# Mutational analysis of a minibinder against phosphoribosyl-AMP cyclohydrolase

Target, a bacterial phosphoribosyl-AMP cyclohydrolase: MRPDFERNGGLIRVIAQDAVTYEVLMDAFMSEEAFDETMRTGRVVYYSRSRMRIWRKGEESGHVQLVRSIRINCNRDALLILVEQVGLAACHDGYRSCYYREITDDGWKVISERVFDPQVVYGKKGT

Starting binder, 77 residues: SLYEILKMGDTPKDIAFVIATFLYYYSKGLVTEEQIKLFLERLEKDYFTNEEARKFVKKYLSPAYQKLLEEFLKKHQ

Backbone model:
Amino acid sequence: MRPDFERNGGLIRVIAQDAVTYEVLMDAFMSEEAFDETMRTGRVVYYSRSRMRIWRKGEESGHVQLVRSIRINCNRDALLILVEQVGLAACHDGYRSCYYREITDDGWKVISERVFDPQVVYGKKGT
Amino acid sequence: SLYEILKMGDTPKDIAFVIATFLYYYSKGLVTEEQIKLFLERLEKDYFTNEEARKFVKKYLSPAYQKLLEEFLKKHQ
């Protein structure tokens, strides 16, 4: 069985979840090429829609996401990948998870602590 | 695994990564006594004796994680 890449124009959604804490870290997209490389290497590979290319998260920094389990949804158009996130955080804003805001009656509230200063990790311009 | 992460690198930046990752799992109650021991050994090797590493960690880690590190050291040192 393979993911149904044709259903959504060649891409599937991927949710990365910490394999130990079960914290949902981020979501992104995979092309079929990115999926095949993920399976071959055991490191999560994404497809960047904004840059229209393969995105090997952590390739330069070493902060890769090591695959521990891959699960597929019932429609075969999304994956849940349990990962060991090497290094820092999944989120460029310095949080372990990109899901660090929660809606309340008073609006969106930050619900977790930053791990690091993103300017120190990603340089002065955030990349 | 966390065992592999605890052994990573040798630069001030690498020790900051090790500290941040360990404290994340520690704060969730998900580290073993063996992993605590290995982490303390790593700090002895590459952190307590290395002023550059300590300065980098002070700048790098958020105030919340610096406090976590201090509390961990008070408890386990």

The site consists mostly of target loops. Binder Phe17 rests against target His63, Gly87 and Leu88, while binder Tyr24 and Tyr25 hydrogen-bond to a polar patch of target Asp18, Thr21, Glu23 and Arg96. Binder Tyr60 and Ser62 pair their backbones with those of target Asp117 and Val115.

All structures and outcomes here are computational predictions, untested by experiment. Each trial mutates the best design so far, called the reference, and only improvements are carried forward.

## Trial 1: E4Q+S62Y+L69F

The binder bearing E4Q+S62Y+L69F is predicted to stick far worse than the starting design. Gln4 removes a negative charge near target Glu84, Tyr62 replaces a serine that hydrogen-bonds to the target Arg114 backbone, and Phe69 replaces a leucine with no stable contact. The variant cannot be placed reliably, leaving the cause unresolved.

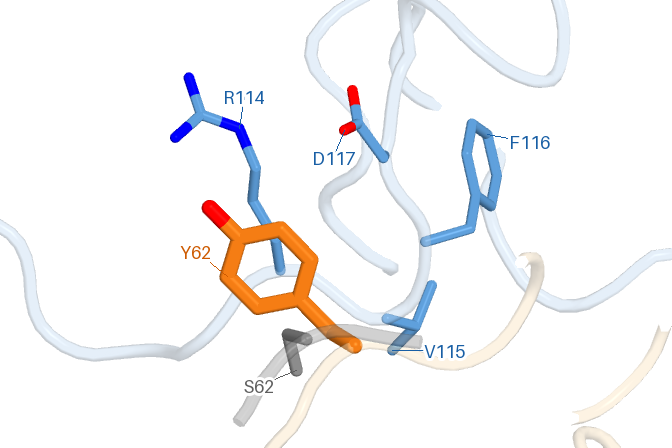
S62Y, with the old side chain gray, the new one orange, and target Arg114 through Asp117 blue. Dashes in these pictures mark polar contacts in a single prediction; a bond that most other predictions lack is treated as absent in the text.

## Trial 2: L2E+E4W+T21S

The L2E+E4W+T21S variant is predicted to bind better and becomes the reference. Trp4 lies against target Glu84, plausibly replacing charge repulsion with packing. Ser21 loses the threonine's hydrogen bond to the target Gly87 backbone, and position 2 still has no lasting contact. Binder Lys13 gains a bond to the target Ser61 backbone. No mutation can be credited alone.

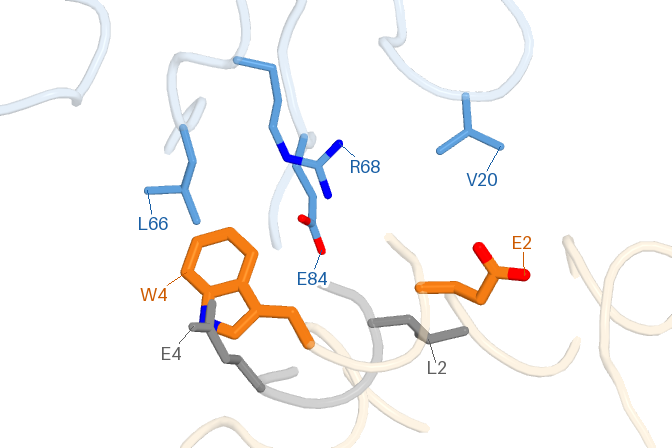
E4W and L2E with target Val20, Leu66, Arg68 and Glu84.

## Trial 3: W4Q+S62Y

Adding W4Q+S62Y is expected to make binding far weaker. Gln4 trades packing against target Glu84 for a hydrogen bond to target Arg68. Tyr62 keeps the backbone pairing and reaches target Asp117, but forfeits the serine's side-chain bonds to the backbone of target Arg114 and Val115. Either exchange could be costly.

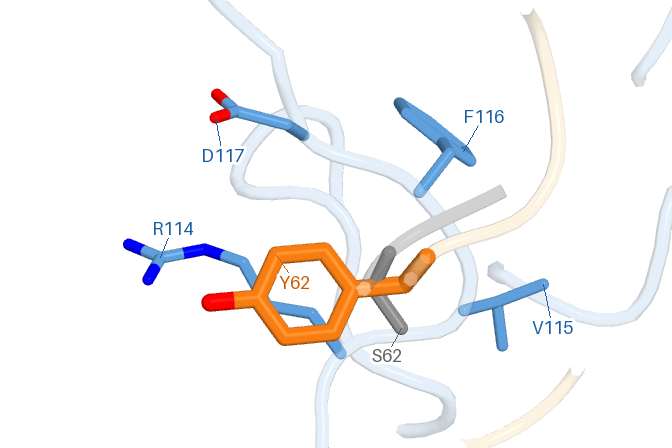
S62Y with target Arg114 through Asp117.

## Trial 4: I36K+S62Y+A64Y

The binder bearing I36K+S62Y+A64Y is modelled to stick better and becomes the reference. Tyr62 again exchanges side-chain hydrogen bonds for ring packing, here against target Arg114, Phe116 and Asp117. Tyr64 offers target Glu113 a broader surface than alanine, while position 36 stays off the interface. The contrast with earlier S62Y variants suggests that the accompanying mutations decide the outcome.

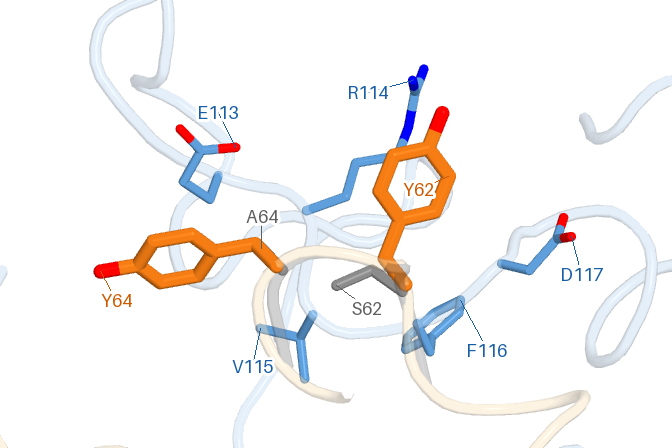
S62Y and A64Y with target Glu113 through Asp117.

## Trial 5: F17M+K28L+L30Q

The F17M+K28L+L30Q variant is predicted to bind far worse, with no dependable binding mode. In the reference, Phe17 covers target Gly62, His63, Val86 and Gly87, whereas binder Lys28 and Leu30 only graze the target. Glycines expose backbone that a flat ring can lie on, making the lost phenylalanine a plausible cause.

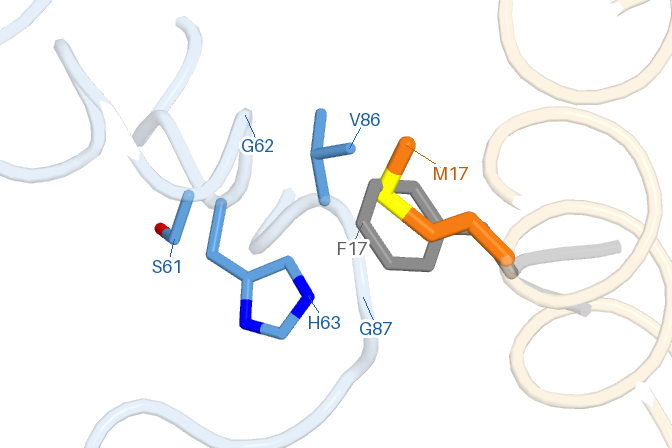
F17M with target Gly62, His63, Val86 and Gly87.

## Trial 6: Y3F+F56E+Y65F

Adding Y3F+F56E+Y65F is expected to weaken binding greatly. The binder shifts, and Phe3 loses the tyrosine's contacts with target Leu66, Glu84 and Val86. Phe65 retains target Leu88 and Val115 but leaves Arg114, while Glu56 loses a marginal contact with target Val120. The missing hydroxyls may matter, or the new charge may disturb the binder's fold.

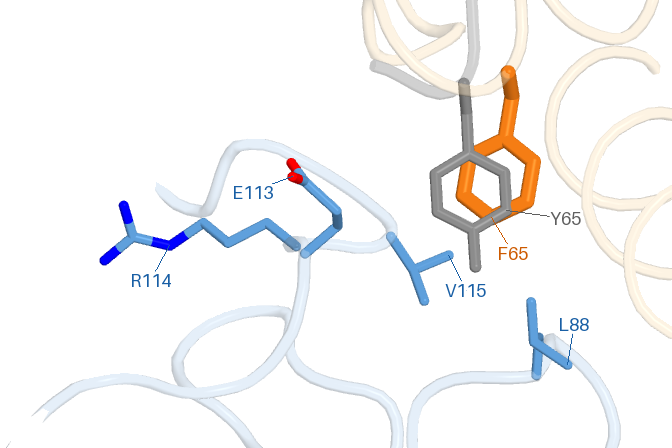
Y65F with target Leu88, Arg114 and Val115.

## Trial 7: F17L+Y25I+F56Y

The binder bearing F17L+Y25I+F56Y is computed to stick far worse than the reference. The smaller Leu17 no longer covers target Val86 and Gly87. Ile25, lacking a hydroxyl, loses the hydrogen bonds to target Asp18 and Arg96, and Tyr56 finds no stable partner. Backbone pairing at binder positions 60 and 62 also disappears, suggesting widespread loosening.

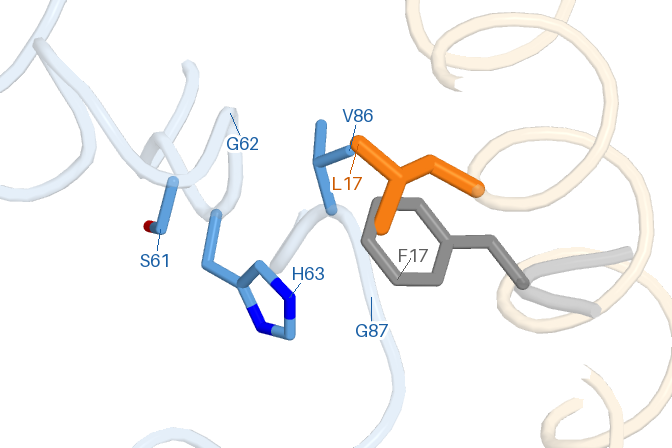
F17L with target Gly62, His63, Val86 and Gly87.

## Trial 8: Y25I+Y62H

The Y25I+Y62H variant is predicted to bind far worse, and its placement is uncertain. Isoleucine again removes the hydroxyl suited to target Asp18 and Arg96. Histidine offers a smaller, more polar ring where Tyr62 meets target Arg114, Phe116 and Asp117. Both changes may contribute.

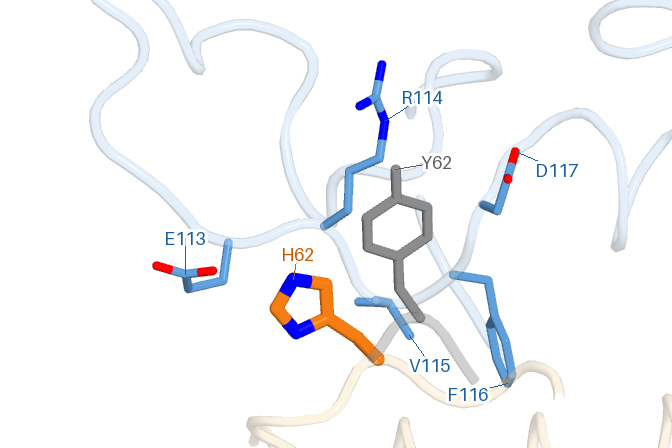
Y62H with target Glu113 through Asp117.

## Trial 9: Y3L+Y60K+Y62H

Adding Y3L+Y60K+Y62H is expected to make binding weaker. Tyr60 hydrogen-bonds to target His63 and nestles against target Phe116 and Val121, a largely nonpolar setting, whereas Lys60 only brushes target Pro118 and Gln119. Leu3 makes little contact, and His62 keeps only target Phe116. The binder repositions, and new contacts, including binder Met8 with target Leu66, may partly compensate.

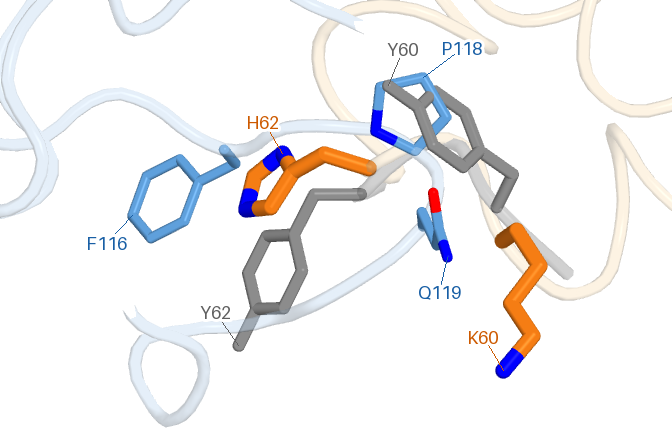
Y60K and Y62H with target Phe116, Pro118 and Gln119, the old binder superimposed on the new pose.

## Trial 10: Y62M+Y65M

The binder bearing Y62M+Y65M is predicted to stick far worse than the reference. Met62 still lies along the target loop but loses backbone pairing with target Val115, and Met65 scarcely reaches target Leu88 and Val115. Flexible chains appear to support this segment less well than rigid rings.

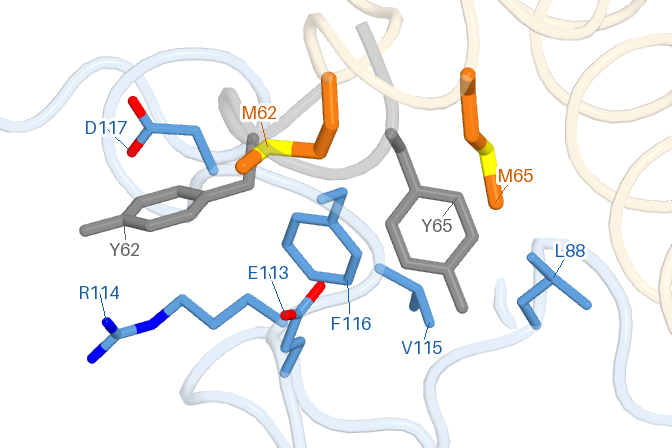
Y62M and Y65M with target Leu88 and Glu113 through Asp117.

## Trial 11: D14N+F17N+Y62S

The D14N+F17N+Y62S variant is modelled to bind far worse. The small, polar Asn17 retains only target Gly87, while position 14 remains without a stable contact. Ser62 restores its hydrogen bond to the target Arg114 backbone. Because serine serves in earlier references, F17N is the likelier cause.

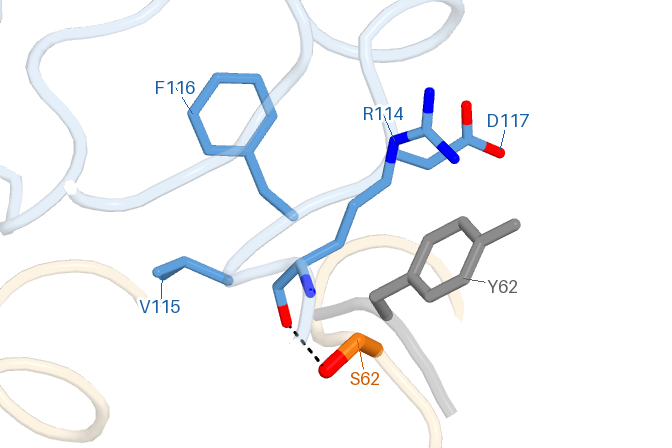
Y62S with target Arg114 through Asp117.

## Trial 12: D10S+K59R

Adding D10S+K59R is expected to make binding tighter, and this variant becomes the reference. Neither residue at loop position 10 engages the target consistently, and Arg59, like the lysine, only skims target Asp117 and Val120. The contacts do not explain the gain.

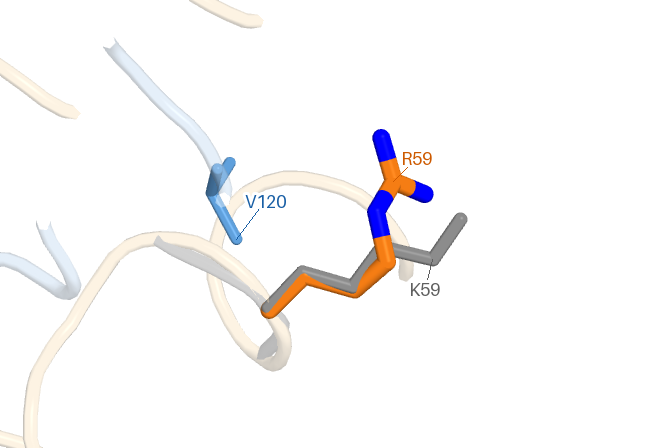
K59R with target Val120.

## Trial 13: W4E+Y60N

The binder bearing W4E+Y60N is predicted to stick far worse than the reference, with no reliable placement. Glu4 returns a negative charge to a position beside target Glu84. Asn60 is probably too short and polar to fill the tyrosine's place among target His63, Phe116 and Val121.

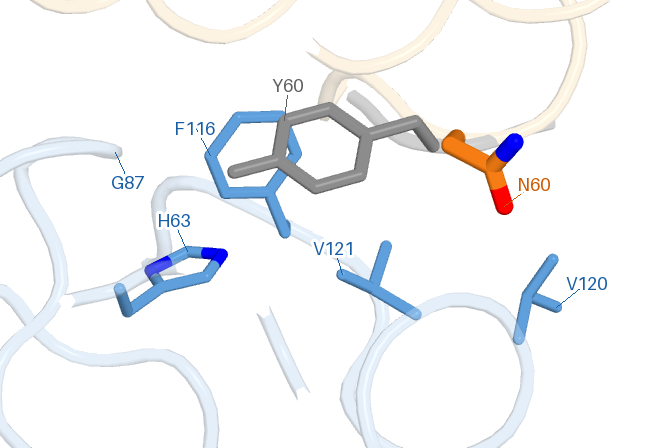
Y60N with target His63, Phe116, Val120 and Val121.

## Trial 14: M8K+L61F+Y62P

The M8K+L61F+Y62P variant is computed to bind far worse and yields no trustworthy complex. Proline removes the ring and backbone NH at position 62, which could disrupt pairing with target Val115. Lys8 puts a charge where methionine meets the nonpolar target Val86, and Phe61 enlarges a residue with only faint target contacts.

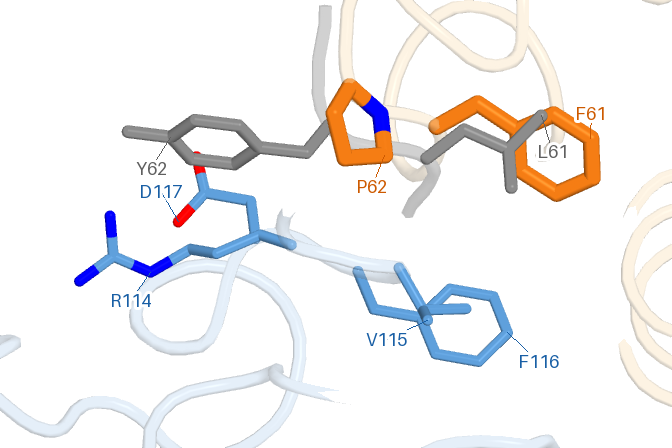
Y62P and L61F with target Arg114 through Asp117.

## Trial 15: F17M+Y64P+Y65F

Adding F17M+Y64P+Y65F is expected to make binding far weaker. Met17 keeps the phenylalanine's partners and Pro64 still meets target Glu113, although Phe65 again loses target Arg114. These modest contact changes do not account for so large a drop; reduced aromatic surface or backbone strain from proline might.

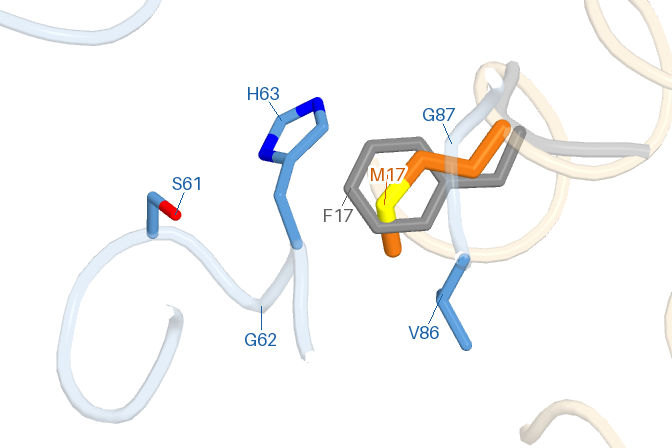
F17M with target Gly62, His63, Val86 and Gly87.

## Trial 16: F17Y+S21L+Y60G

The binder bearing F17Y+S21L+Y60G is modelled to stick far worse than the reference, and its position is unresolved. Gly60 removes the side chain that spans target His63, Phe116 and Val121. Tyr17 and Leu21 both add bulk near target Gly87, where space may be limited.

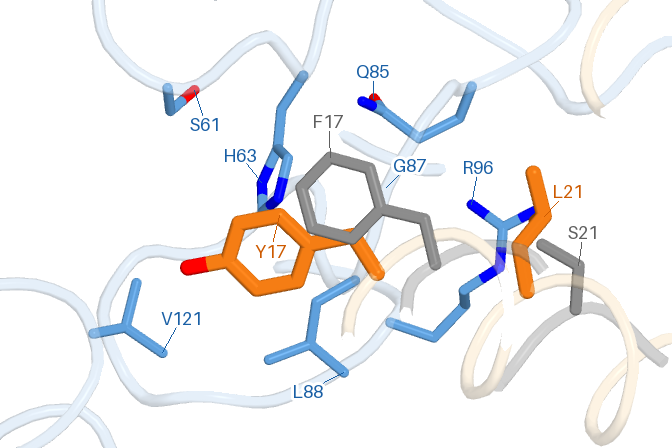
F17Y and S21L with target His63, Gly87 and Leu88.

## Trial 17: F17M+Y64L

The F17M+Y64L variant is predicted to bind far worse. Met17 loses target Val86, Leu64 hardly reaches target Glu113, and the neighbouring binder Tyr65 parts from target Arg114. Hydrophobicity alone seems insufficient to replace a ring at one or both positions.

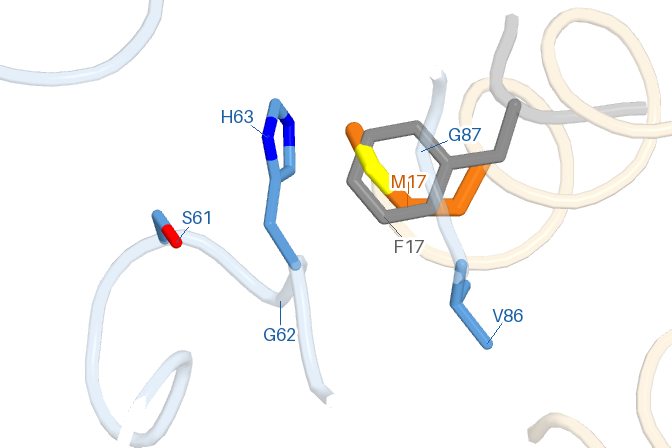
F17M with target Gly62, His63, Val86 and Gly87.

## Trial 18: S1E+W4N+Y64K

Adding S1E+W4N+Y64K is expected to weaken binding greatly, and no credible arrangement emerges. Glu1 introduces an acid near target Glu84, and Asn4 removes the large ring nearby. Lys64 could in principle pair with target Glu113, but any such benefit appears to be outweighed.

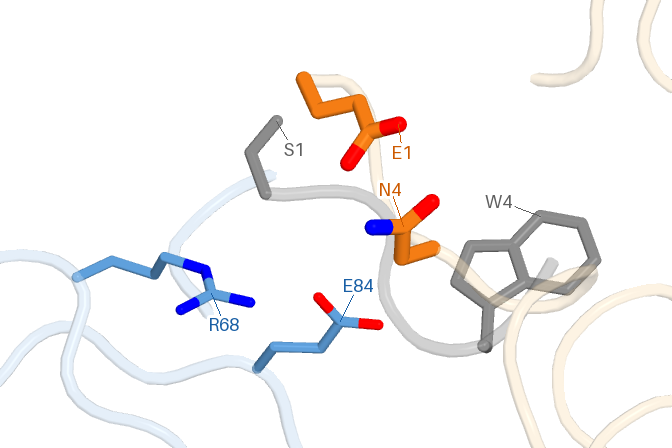
S1E and W4N with target Arg68 and Glu84, the variant superimposed on the reference pose.

## Final design

The best design comes from trial 12 and carries L2E+E4W+D10S+T21S+I36K+K59R+S62Y+A64Y. It is predicted to bind far better than the start, with a confidently modelled interface.

Final sequence: SEYWILKMGSTPKDIAFVIASFLYYYSKGLVTEEQKKLFLERLEKDYFTNEEARKFVKRYLYPYYQKLLEEFLKKHQ

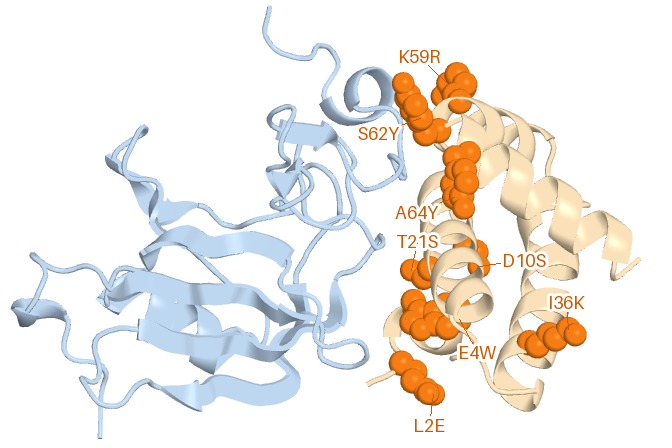
The final complex, with the target pale blue, the binder pale orange, and side chains that differ from the start as orange spheres.

## What the target wants from a binder

The predictions favor aromatic side chains laid across the target's loops, although each position's role is inferred from combined mutations. Binder position 17 suits phenylalanine over target Gly62, His63, Val86 and Gly87, and position 60 suits tyrosine against target His63, Phe116 and Val121. Every variant replacing either fares worse. Binder Tyr24 and Tyr25 supply hydrogen bonds to target Glu23 and Asp18.

Along target Glu113 through Asp117, the favored arrangement combines backbone pairing from binder positions 60 and 62 with packing by Tyr62, Tyr64 and Tyr65. Tyr62 appears in an improvement only alongside Lys36 and Tyr64. Around target Glu84 and Val86, the predictions favor binder Tyr3, Trp4 and Met8.

They disfavor acids near target Glu84, proline at binder position 62 or 64, phenylalanine in place of Tyr65, and smaller or more flexible replacements for the interface rings.